# A nanobody against a DUF732 protein

The surface this nanobody covers is made of helices and adjoining loops, including the tail of the target chain. The target is a DUF732 domain-containing protein from Mycolicibacterium mengxianglii, possibly just one domain of it.

Target sequence: MAALLIGGCGGDEQAAADETFISDLSSDDYWRNTDRANAIDAGHAFCDAVIDLNSQGKTGVDAVSRMLGRYGLKSGPVLLKAAKTNYCPDVDLG

Starting nanobody: QVQLVESGGGLVQPGRSLRLSCAASGYTRIIKIMAWYRQAPGKQRELVASIVGDSNTNYADSVKGRFTISRDNGKNTVYLQMNSLKPEDTAVYYCNVGFTDYWGQGTQVTVSS

Predicted structure:
Amino acid sequence: MAALLIGGCGGDEQAAADETFISDLSSDDYWRNTDRANAIDAGHAFCDAVIDLNSQGKTGVDAVSRMLGRYGLKSGPVLLKAAKTNYCPDVDLG
Amino acid sequence: QVQLVESGGGLVQPGRSLRLSCAASGYTRIIKIMAWYRQAPGKQRELVASIVGDSNTNYADSVKGRFTISRDNGKNTVYLQMNSLKPEDTAVYYCNVGFTDYWGQGTQVTVSS
Repeated sequence: MAALLIGGCGGDEQAAADETFISDLSSDDYWRNTDRANAIDAGHAFCDAVIDLNSQGKTGVDAVSRMLGRYGLKSGPVLLKAAKTNYCPDVDLG
Repeated sequence: QVQLVESGGGLVQPGRSLRLSCAASGYTRIIKIMAWYRQAPGKQRELVASIVGDSNTNYADSVKGRFTISRDNGKNTVYLQMNSLKPEDTAVYYCNVGFTDYWGQGTQVTVSS
């Protein structure tokens, strides 16, 4: 039941989420200068890492640490907030 | 019901130190992602320091070597030790949990000769 609803509207809902995600990133110079597809991939990669940790009964602390190390203190939190809001609002970051 | 209460700010001379504290209440567990931001008049709020987990710390370049973020084990309390303060450190300082958009009142730090 739920899977069919996701499949039936996935394209339109994904495009809207991507548009909002990119808009949320636009406040940051690094992300403004990043290719759109690569930025979207970074957001999903962060969410996928947290979801995987949560599925193991862990918080997302390790994923947050890696993301800050990769993107820095200024740009990392921008990605984190945009990705959580638009792609994985229910995850537990810790 | 969550609350963030910053304290420890004040007026100090350049070169002096201050220690800021933040008590985060209303959480049902120990939060592992905490940070300090600051906002000077007419400027955007900027991240100053973060602590993730027990000891993974990061600092803005403008404060490295002068500021130290730390936390109490087992509590939702975060500190910012600010040494060698400069006039450009003048701002309202805010703590933050989880890099959210929720903010307390902040604590004013003024560095003036």

Every structure and every rise or fall in binding described here is computed, with no measurement to confirm it. Numbering runs sequentially along each chain and follows no antibody scheme. Edited residues always belong to the binder, and the residues they touch belong to the target. Each trial modifies the current lead, initially the starting nanobody.

## CDR2 and the edge of CDR1

Trial 1 is Gly53→Pro/Tyr59→Phe, both in CDR2, where Gly53 grazes the target's Val61 and Tyr59 brushes Leu73. The variant's predicted affinity sinks far below that of the current lead. No reliable binding pose emerges. Proline restricts the backbone and may distort the loop, though the two edits are not separated.

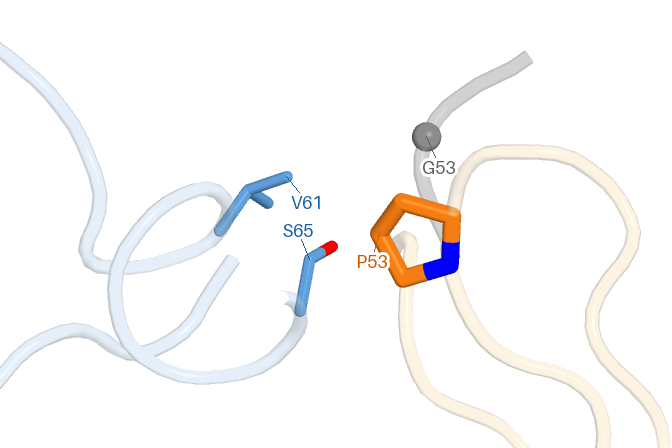
Gly53→Pro near the target's Val61 and Ser65, with the old side chain gray, the new one orange and target residues blue. Here and below, any dashes link polar atoms that lie close in one sampled model; the description keeps to bonds found in a majority of the models.

Trial 2, Arg29→Val/Tyr59→Phe, pairs the same edit beside Leu73 with one in CDR1, where Arg29 forms a salt bridge to the target's Asp92. In the model, the change seems to hurt. Val29 finds no lasting contact, while Phe59 brushes Leu73 as tyrosine did. Losing the charge pair is the likelier cause.

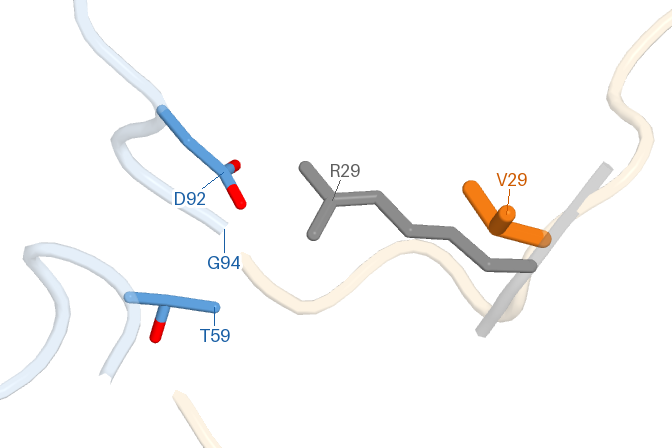
Arg29→Val beside the target's Thr59, Asp92 and Gly94.

Trial 3 is Ser50→Met/Asn56→Asp in CDR2. Ser50 only skims the target's Leu68 and Leu73, and Asn56 hydrogen-bonds to Ser65. The pair appears beneficial to predicted binding and is carried forward. Met50 rests against Leu73 and Asp56 keeps the hydrogen bond, although the binder's Phe99 leaves Leu68. Methionine may cover the leucine better, and a carboxylate may accept serine's hydrogen bond more strongly; either could supply the gain.

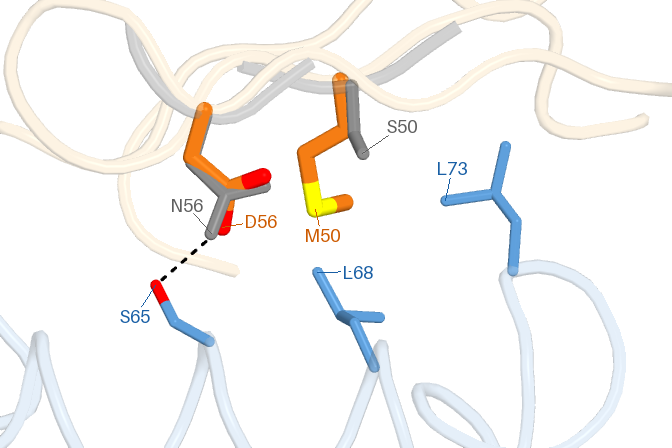
Ser50→Met/Asn56→Asp facing the target's Ser65, Leu68 and Leu73.

## Around the target's Val64 and tail

Trial 4 is Met50→Ser/Val52→Ile/Gly98→Leu. Met50 touches the target's Leu73, Val52 in CDR2 leans on Val64, and Gly98 in CDR3 lies loosely by Leu93 and Gly94. Computed affinity drops far beneath the current lead's, and the model cannot place the binder with confidence. Besides undoing the methionine, these edits add bulk in two places, which may crowd the interface.

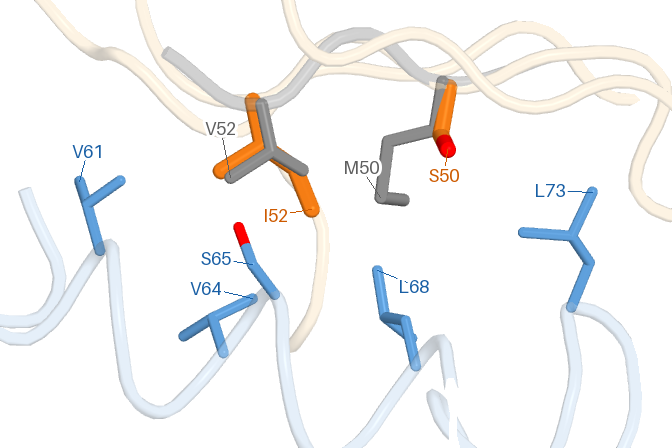
Val52→Ile/Met50→Ser with the target's Val61, Val64, Ser65, Leu68 and Leu73.

Trial 5, Ile31→Val/Ile33→Leu, alters CDR1. Ile31 grazes the target's Gly94, while Ile33 nestles against Val64, Leu93 and Gly94. The change is predicted to hurt. Val31 remains peripheral, and Leu33 keeps Val64 and Leu93 but loses Gly94. Leucine branches farther from the backbone than isoleucine and may fit less neatly, though trimming position 31 could also matter.

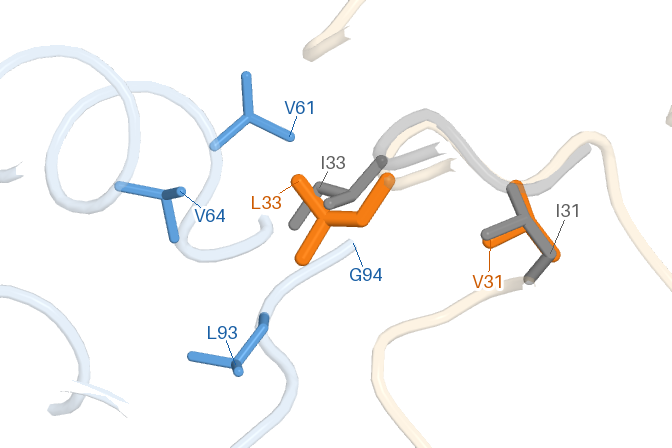
Ile33→Leu/Ile31→Val near the target's Val61, Val64, Leu93 and Gly94.

Trial 6 is Ile31→Ala/Asp56→Asn/Phe99→Met. Ile31 borders Gly94, Asp56 bonds to Ser65, and Phe99 in CDR3 spans the target's Pro77, Leu80, Lys81 and Leu93. The combination appears strongly detrimental to modelled binding. Met99 reaches only the two leucines, Asn56 loses the hydrogen bond, and Ala31 stays marginal. Elsewhere in the binder, Lys32 gains Gly94 but Met50 slips off Leu73. A flexible chain probably covers this broad patch less well than a ring, although several losses coincide.

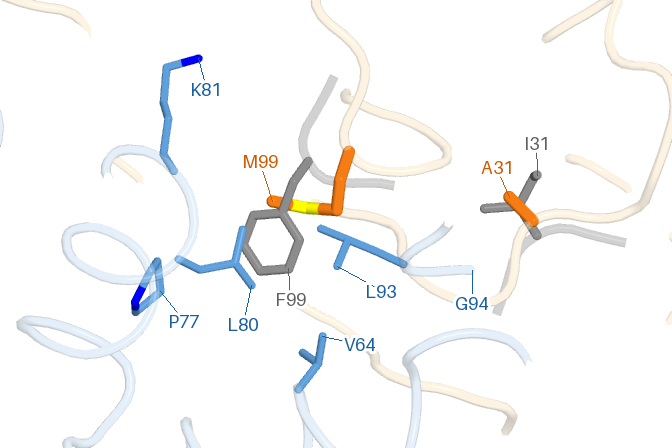
Phe99→Met/Ile31→Ala among the target's Val64, Pro77, Leu80, Lys81, Leu93 and Gly94.

Trial 7 is Arg29→Lys/Ile33→Val/Asn58→Leu. Arg29 pairs with Asp92, Ile33 meets Val64 and the target's tail, and Asn58 in CDR2 lies against Leu73. Predicted affinity falls well short of the current lead's. With no dependable pose, the contacts offer no explanation. Lysine keeps the charge but lacks arginine's broad hydrogen-bonding group, one possible weakness among the three edits.

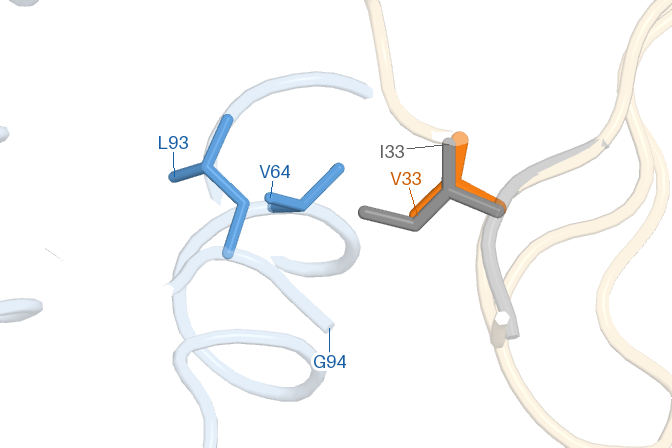
Ile33→Val, overlaid on the earlier design's pose, with the target's Val64, Leu93 and Gly94.

Trial 8 is Lys32→Tyr/Ile33→Thr/Tyr59→Arg. Lys32 in CDR1 rests on the target's Val61, Ile33 contacts Val64, Leu93 and Gly94, and Tyr59 skims Leu73. By prediction, the change seems to hurt badly. The complex has no convincing arrangement. Threonine brings a hydroxyl to a hydrophobic spot and tyrosine a rigid ring to position 32, either of which could be costly, as could the arginine.

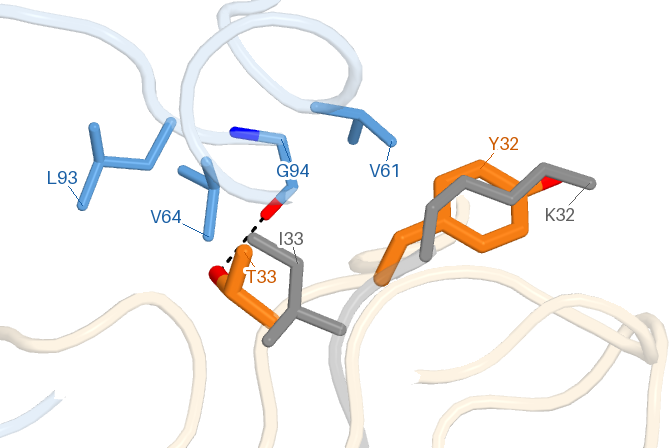
Ile33→Thr/Lys32→Tyr beside the target's Val61, Val64, Leu93 and Gly94.

Trial 9 is Lys32→Gly/Ile33→Val/Asn58→Phe. The outgoing lysine touches Val61, the isoleucine Val64 and the tail, and the asparagine Leu73. This set appears beneficial to computed binding and becomes the current lead. Gly32 and Val33 make only light contact, but Phe58 settles against the target's Ser65 and Leu68. The binder's Met50 also gains Leu68, and its Val52 gains Ser65. The ring and a smaller CDR1 may together seat CDR2 more closely. Ile33→Val, shared with trial 7, evidently need not disrupt the complex.

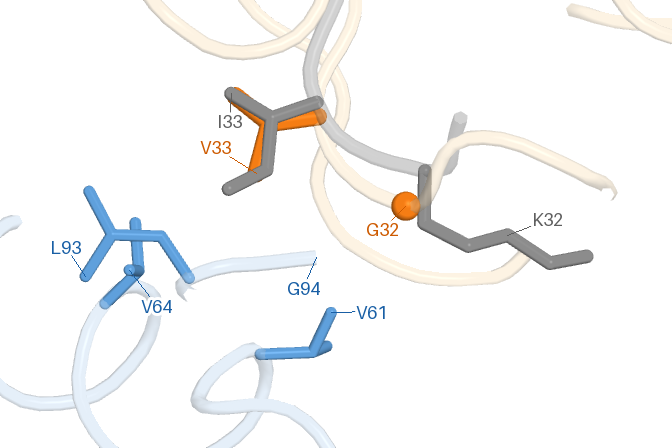
Ile33→Val/Lys32→Gly near the target's Val61, Val64, Leu93 and Gly94.

## Along the helix carrying the target's Ser65

Trial 10 is Val33→His/Val52→Tyr/Tyr59→Val. Val33 lightly meets Val64 and the tail, Val52 fits against Val61, Val64 and Ser65, and Tyr59 brushes Leu73. The variant's affinity is expected to sink far below the current lead's. No credible pose is found, perhaps because two rings replace compact valines that both face the target's Val64.

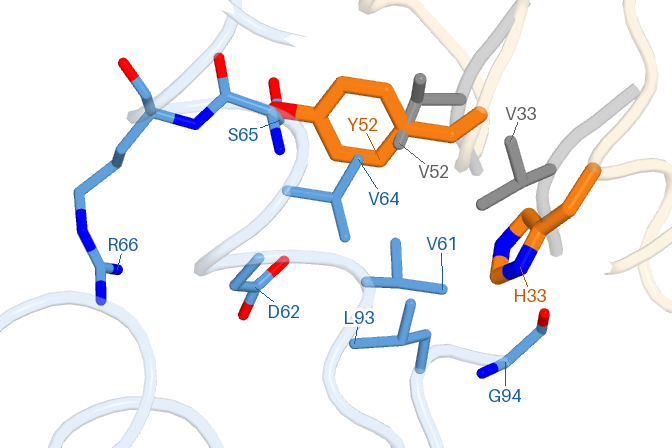
Val52→Tyr/Val33→His, overlaid on the earlier design's pose, with target residues including Val61, Val64, Ser65 and Leu93.

Trial 11 is Gly53→Ser/Phe58→Ser. Gly53 grazes Val61, and Phe58 covers Ser65 and Leu68. The change seems to do considerable harm to predicted binding, leaving the binder's placement uncertain. Serine cannot replace the ring's hydrophobic surface, a plausible cause, though the loop also loses a flexible glycine.

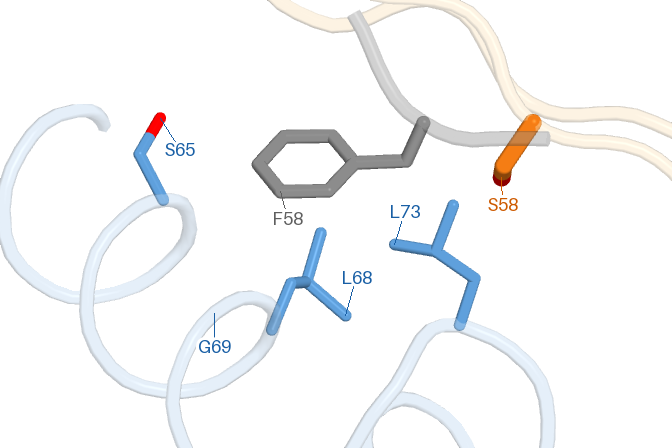
Phe58→Ser opposite the target's Ser65, Leu68, Gly69 and Leu73.

Trial 12, Gly53→Ser/Phe99→Leu, repeats the edit near Val61 and replaces the CDR3 ring, which in the current lead contacts the target's Val64 and Leu80. The pair appears highly detrimental in the model, and no trustworthy pose results. As in trial 6, a nonaromatic residue at 99 accompanies a large loss, but again it is not the only edit.

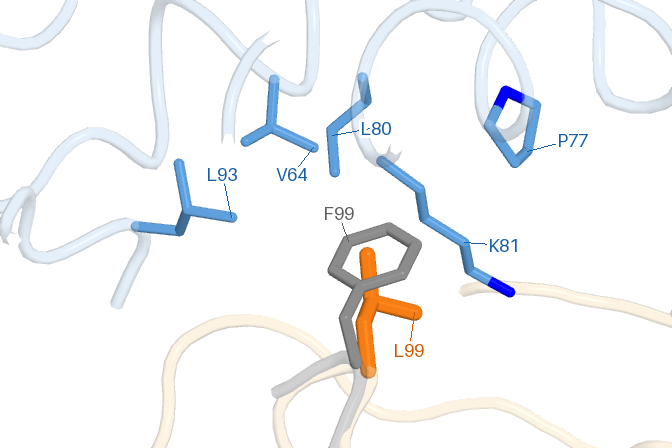
Phe99→Leu, overlaid on the earlier design's pose, with the target's Val64, Pro77, Leu80, Lys81 and Leu93.

Trial 13 is Gly32→Tyr/Phe58→Leu. Gly32 sits lightly by Val61 and Gly94, while Phe58 lies over Ser65 and Leu68. Modelled affinity ends up far under the current lead's, without a well-defined complex. Each new residue has appeared in another poorly placed variant, Tyr32 in trial 8 and Leu58 in trial 7. Crowding at 32 or too little flat surface at 58 could be responsible.

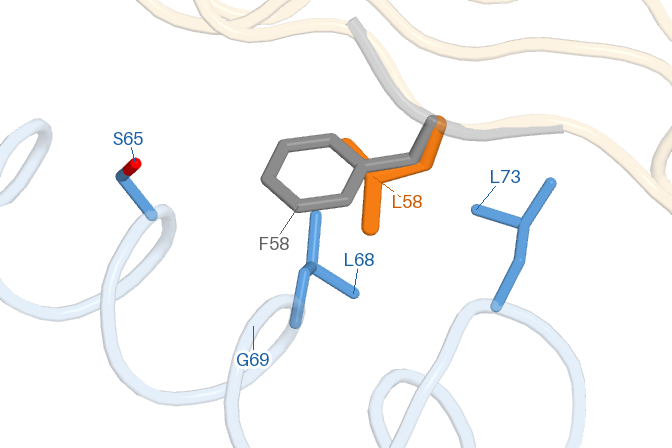
Phe58→Leu, overlaid on the earlier design's pose, with the target's Ser65, Leu68, Gly69 and Leu73.

## Where CDR1 and CDR2 flank the target's Val61

Trial 14 is Gly32→Ser/Tyr59→Gly, at positions that lightly touch Val61 and Gly94, and Leu73, respectively. The change is computed to hurt substantially. Yet Ser32 presses closer to both its neighbors, Gly59 stays near Leu73, and the binder's Phe58 gains Leu73. These contacts do not explain the loss. Stripping away the tyrosine might destabilize the nanobody's own structure.

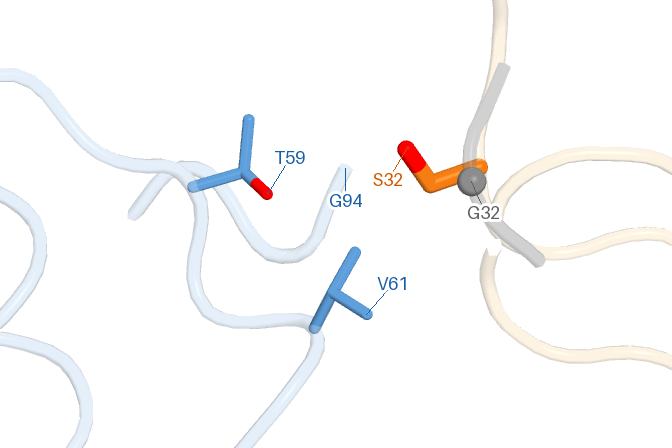
Gly32→Ser beside the target's Thr59, Val61 and Gly94.

Trial 15 is Arg29→Tyr/Val52→Ile/Phe58→Trp. Arg29 pairs with Asp92 and touches Gly94, Val52 meets Val61, Val64 and Ser65, and Phe58 covers Ser65 and Leu68. The trio appears severely detrimental to predicted binding. The model settles on no clear pose. Tyrosine cannot form the salt bridge, and the other two edits enlarge side chains that may already fill their space.

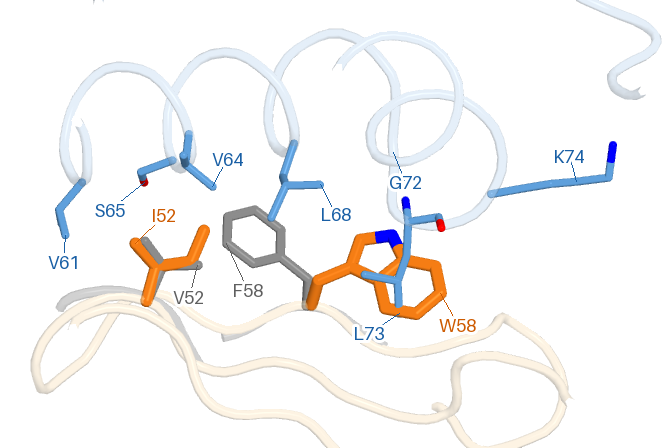
Phe58→Trp/Val52→Ile, overlaid on the earlier design's pose, with target residues including Val61, Val64, Ser65, Leu68 and Leu73.

Trial 16 is Ile30→Thr/Val33→Ile in CDR1. Ile30 has no persistent target contact, and Val33 only skims Val64, Leu93 and Gly94. Predicted affinity rises above the current lead's, and both edits are kept. Thr30 stays clear of the target, while Ile33 fits firmly against Val64 and Leu93. The binder's Gly32 gains a backbone-to-backbone hydrogen bond with Gly94, and its Phe58 reaches Leu73, though Met50 leaves Leu68. The restored methyl group probably fills a gap, but threonine may also help by adjusting the loop.

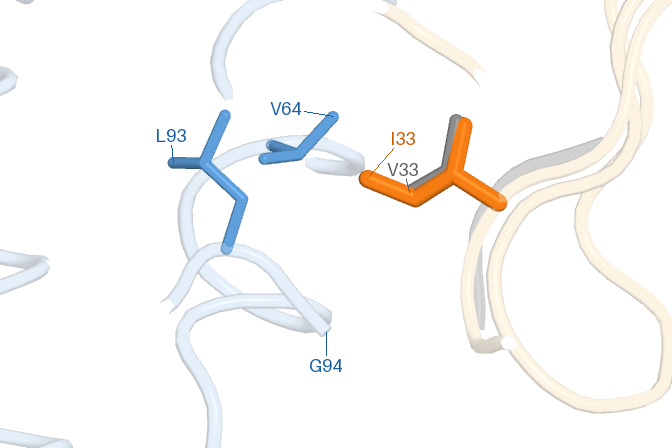
Val33→Ile against the target's Val64, Leu93 and Gly94.

Trial 17 is Val52→Leu/Gly53→Ser. Val52 contacts Val61, Val64 and Ser65, and Gly53 grazes Val61. The change seems to hurt computed binding. Leu52 loses Val64, while Ser53 remains marginal. The binder's Gly32 loses its hydrogen bond, Met50 leaves Leu73, and Asp56 sits less snugly on Ser65. Its Asp54 also approaches the target's Asp62, bringing like charges together. A shifted CDR2 loop could account for this, with either edit responsible.

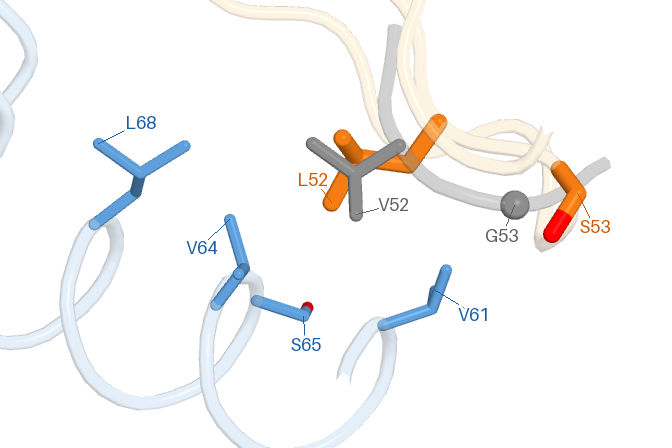
Val52→Leu/Gly53→Ser facing the target's Val61, Val64, Ser65 and Leu68.

## The whole interface

The best design is the one from trial 16, predicted to bind far better than the start and modelled with a confident interface. Its net edits are Ile30→Thr/Lys32→Gly/Ser50→Met/Asn56→Asp/Asn58→Phe.

Final nanobody: QVQLVESGGGLVQPGRSLRLSCAASGYTRTIGIMAWYRQAPGKQRELVAMIVGDSDTFYADSVKGRFTISRDNGKNTVYLQMNSLKPEDTAVYYCNVGFTDYWGQGTQVTVSS

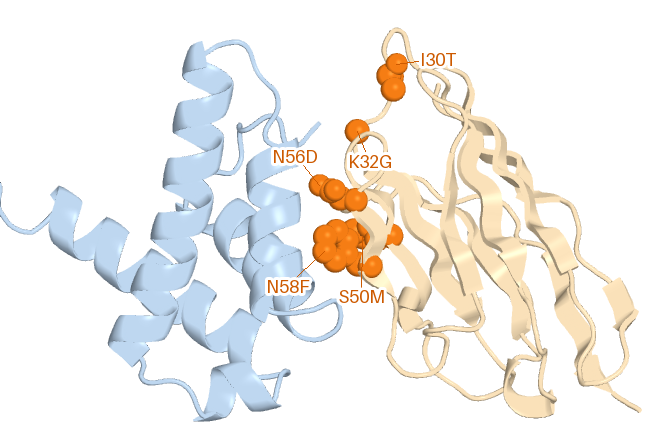
The final complex, with the target pale blue, the binder pale orange and side chains that differ from the start shown as orange spheres.

The predictions favor a closely fitted hydrophobic center. On the binder, compact Val52 meets the target's Val61, Val64 and Ser65, while Ile33 meets Val64 and Leu93. Phe58 covers Ser65, Leu68 and Leu73, joined at Leu73 by Met50 and framework Leu47. A second ring, Phe99, spans Pro77, Leu80, Lys81 and Leu93.

Around that center, the predictions favor matched polar partners: Arg29 for the target's Asp92, Asp56 for the hydroxyl of Ser65, and a glycine at 32 whose backbone can bond to Gly94.

Because the edits came in groups, the cautions are inferences. The models argue against enlarging binder positions 52 and 53, placing tyrosine at 32 or polar residues at 33, and replacing Arg29, Phe58 or Phe99. Even lightly touching residues deserve care, since every variant that altered Ile31 or Tyr59 is predicted to bind more weakly than the design it came from.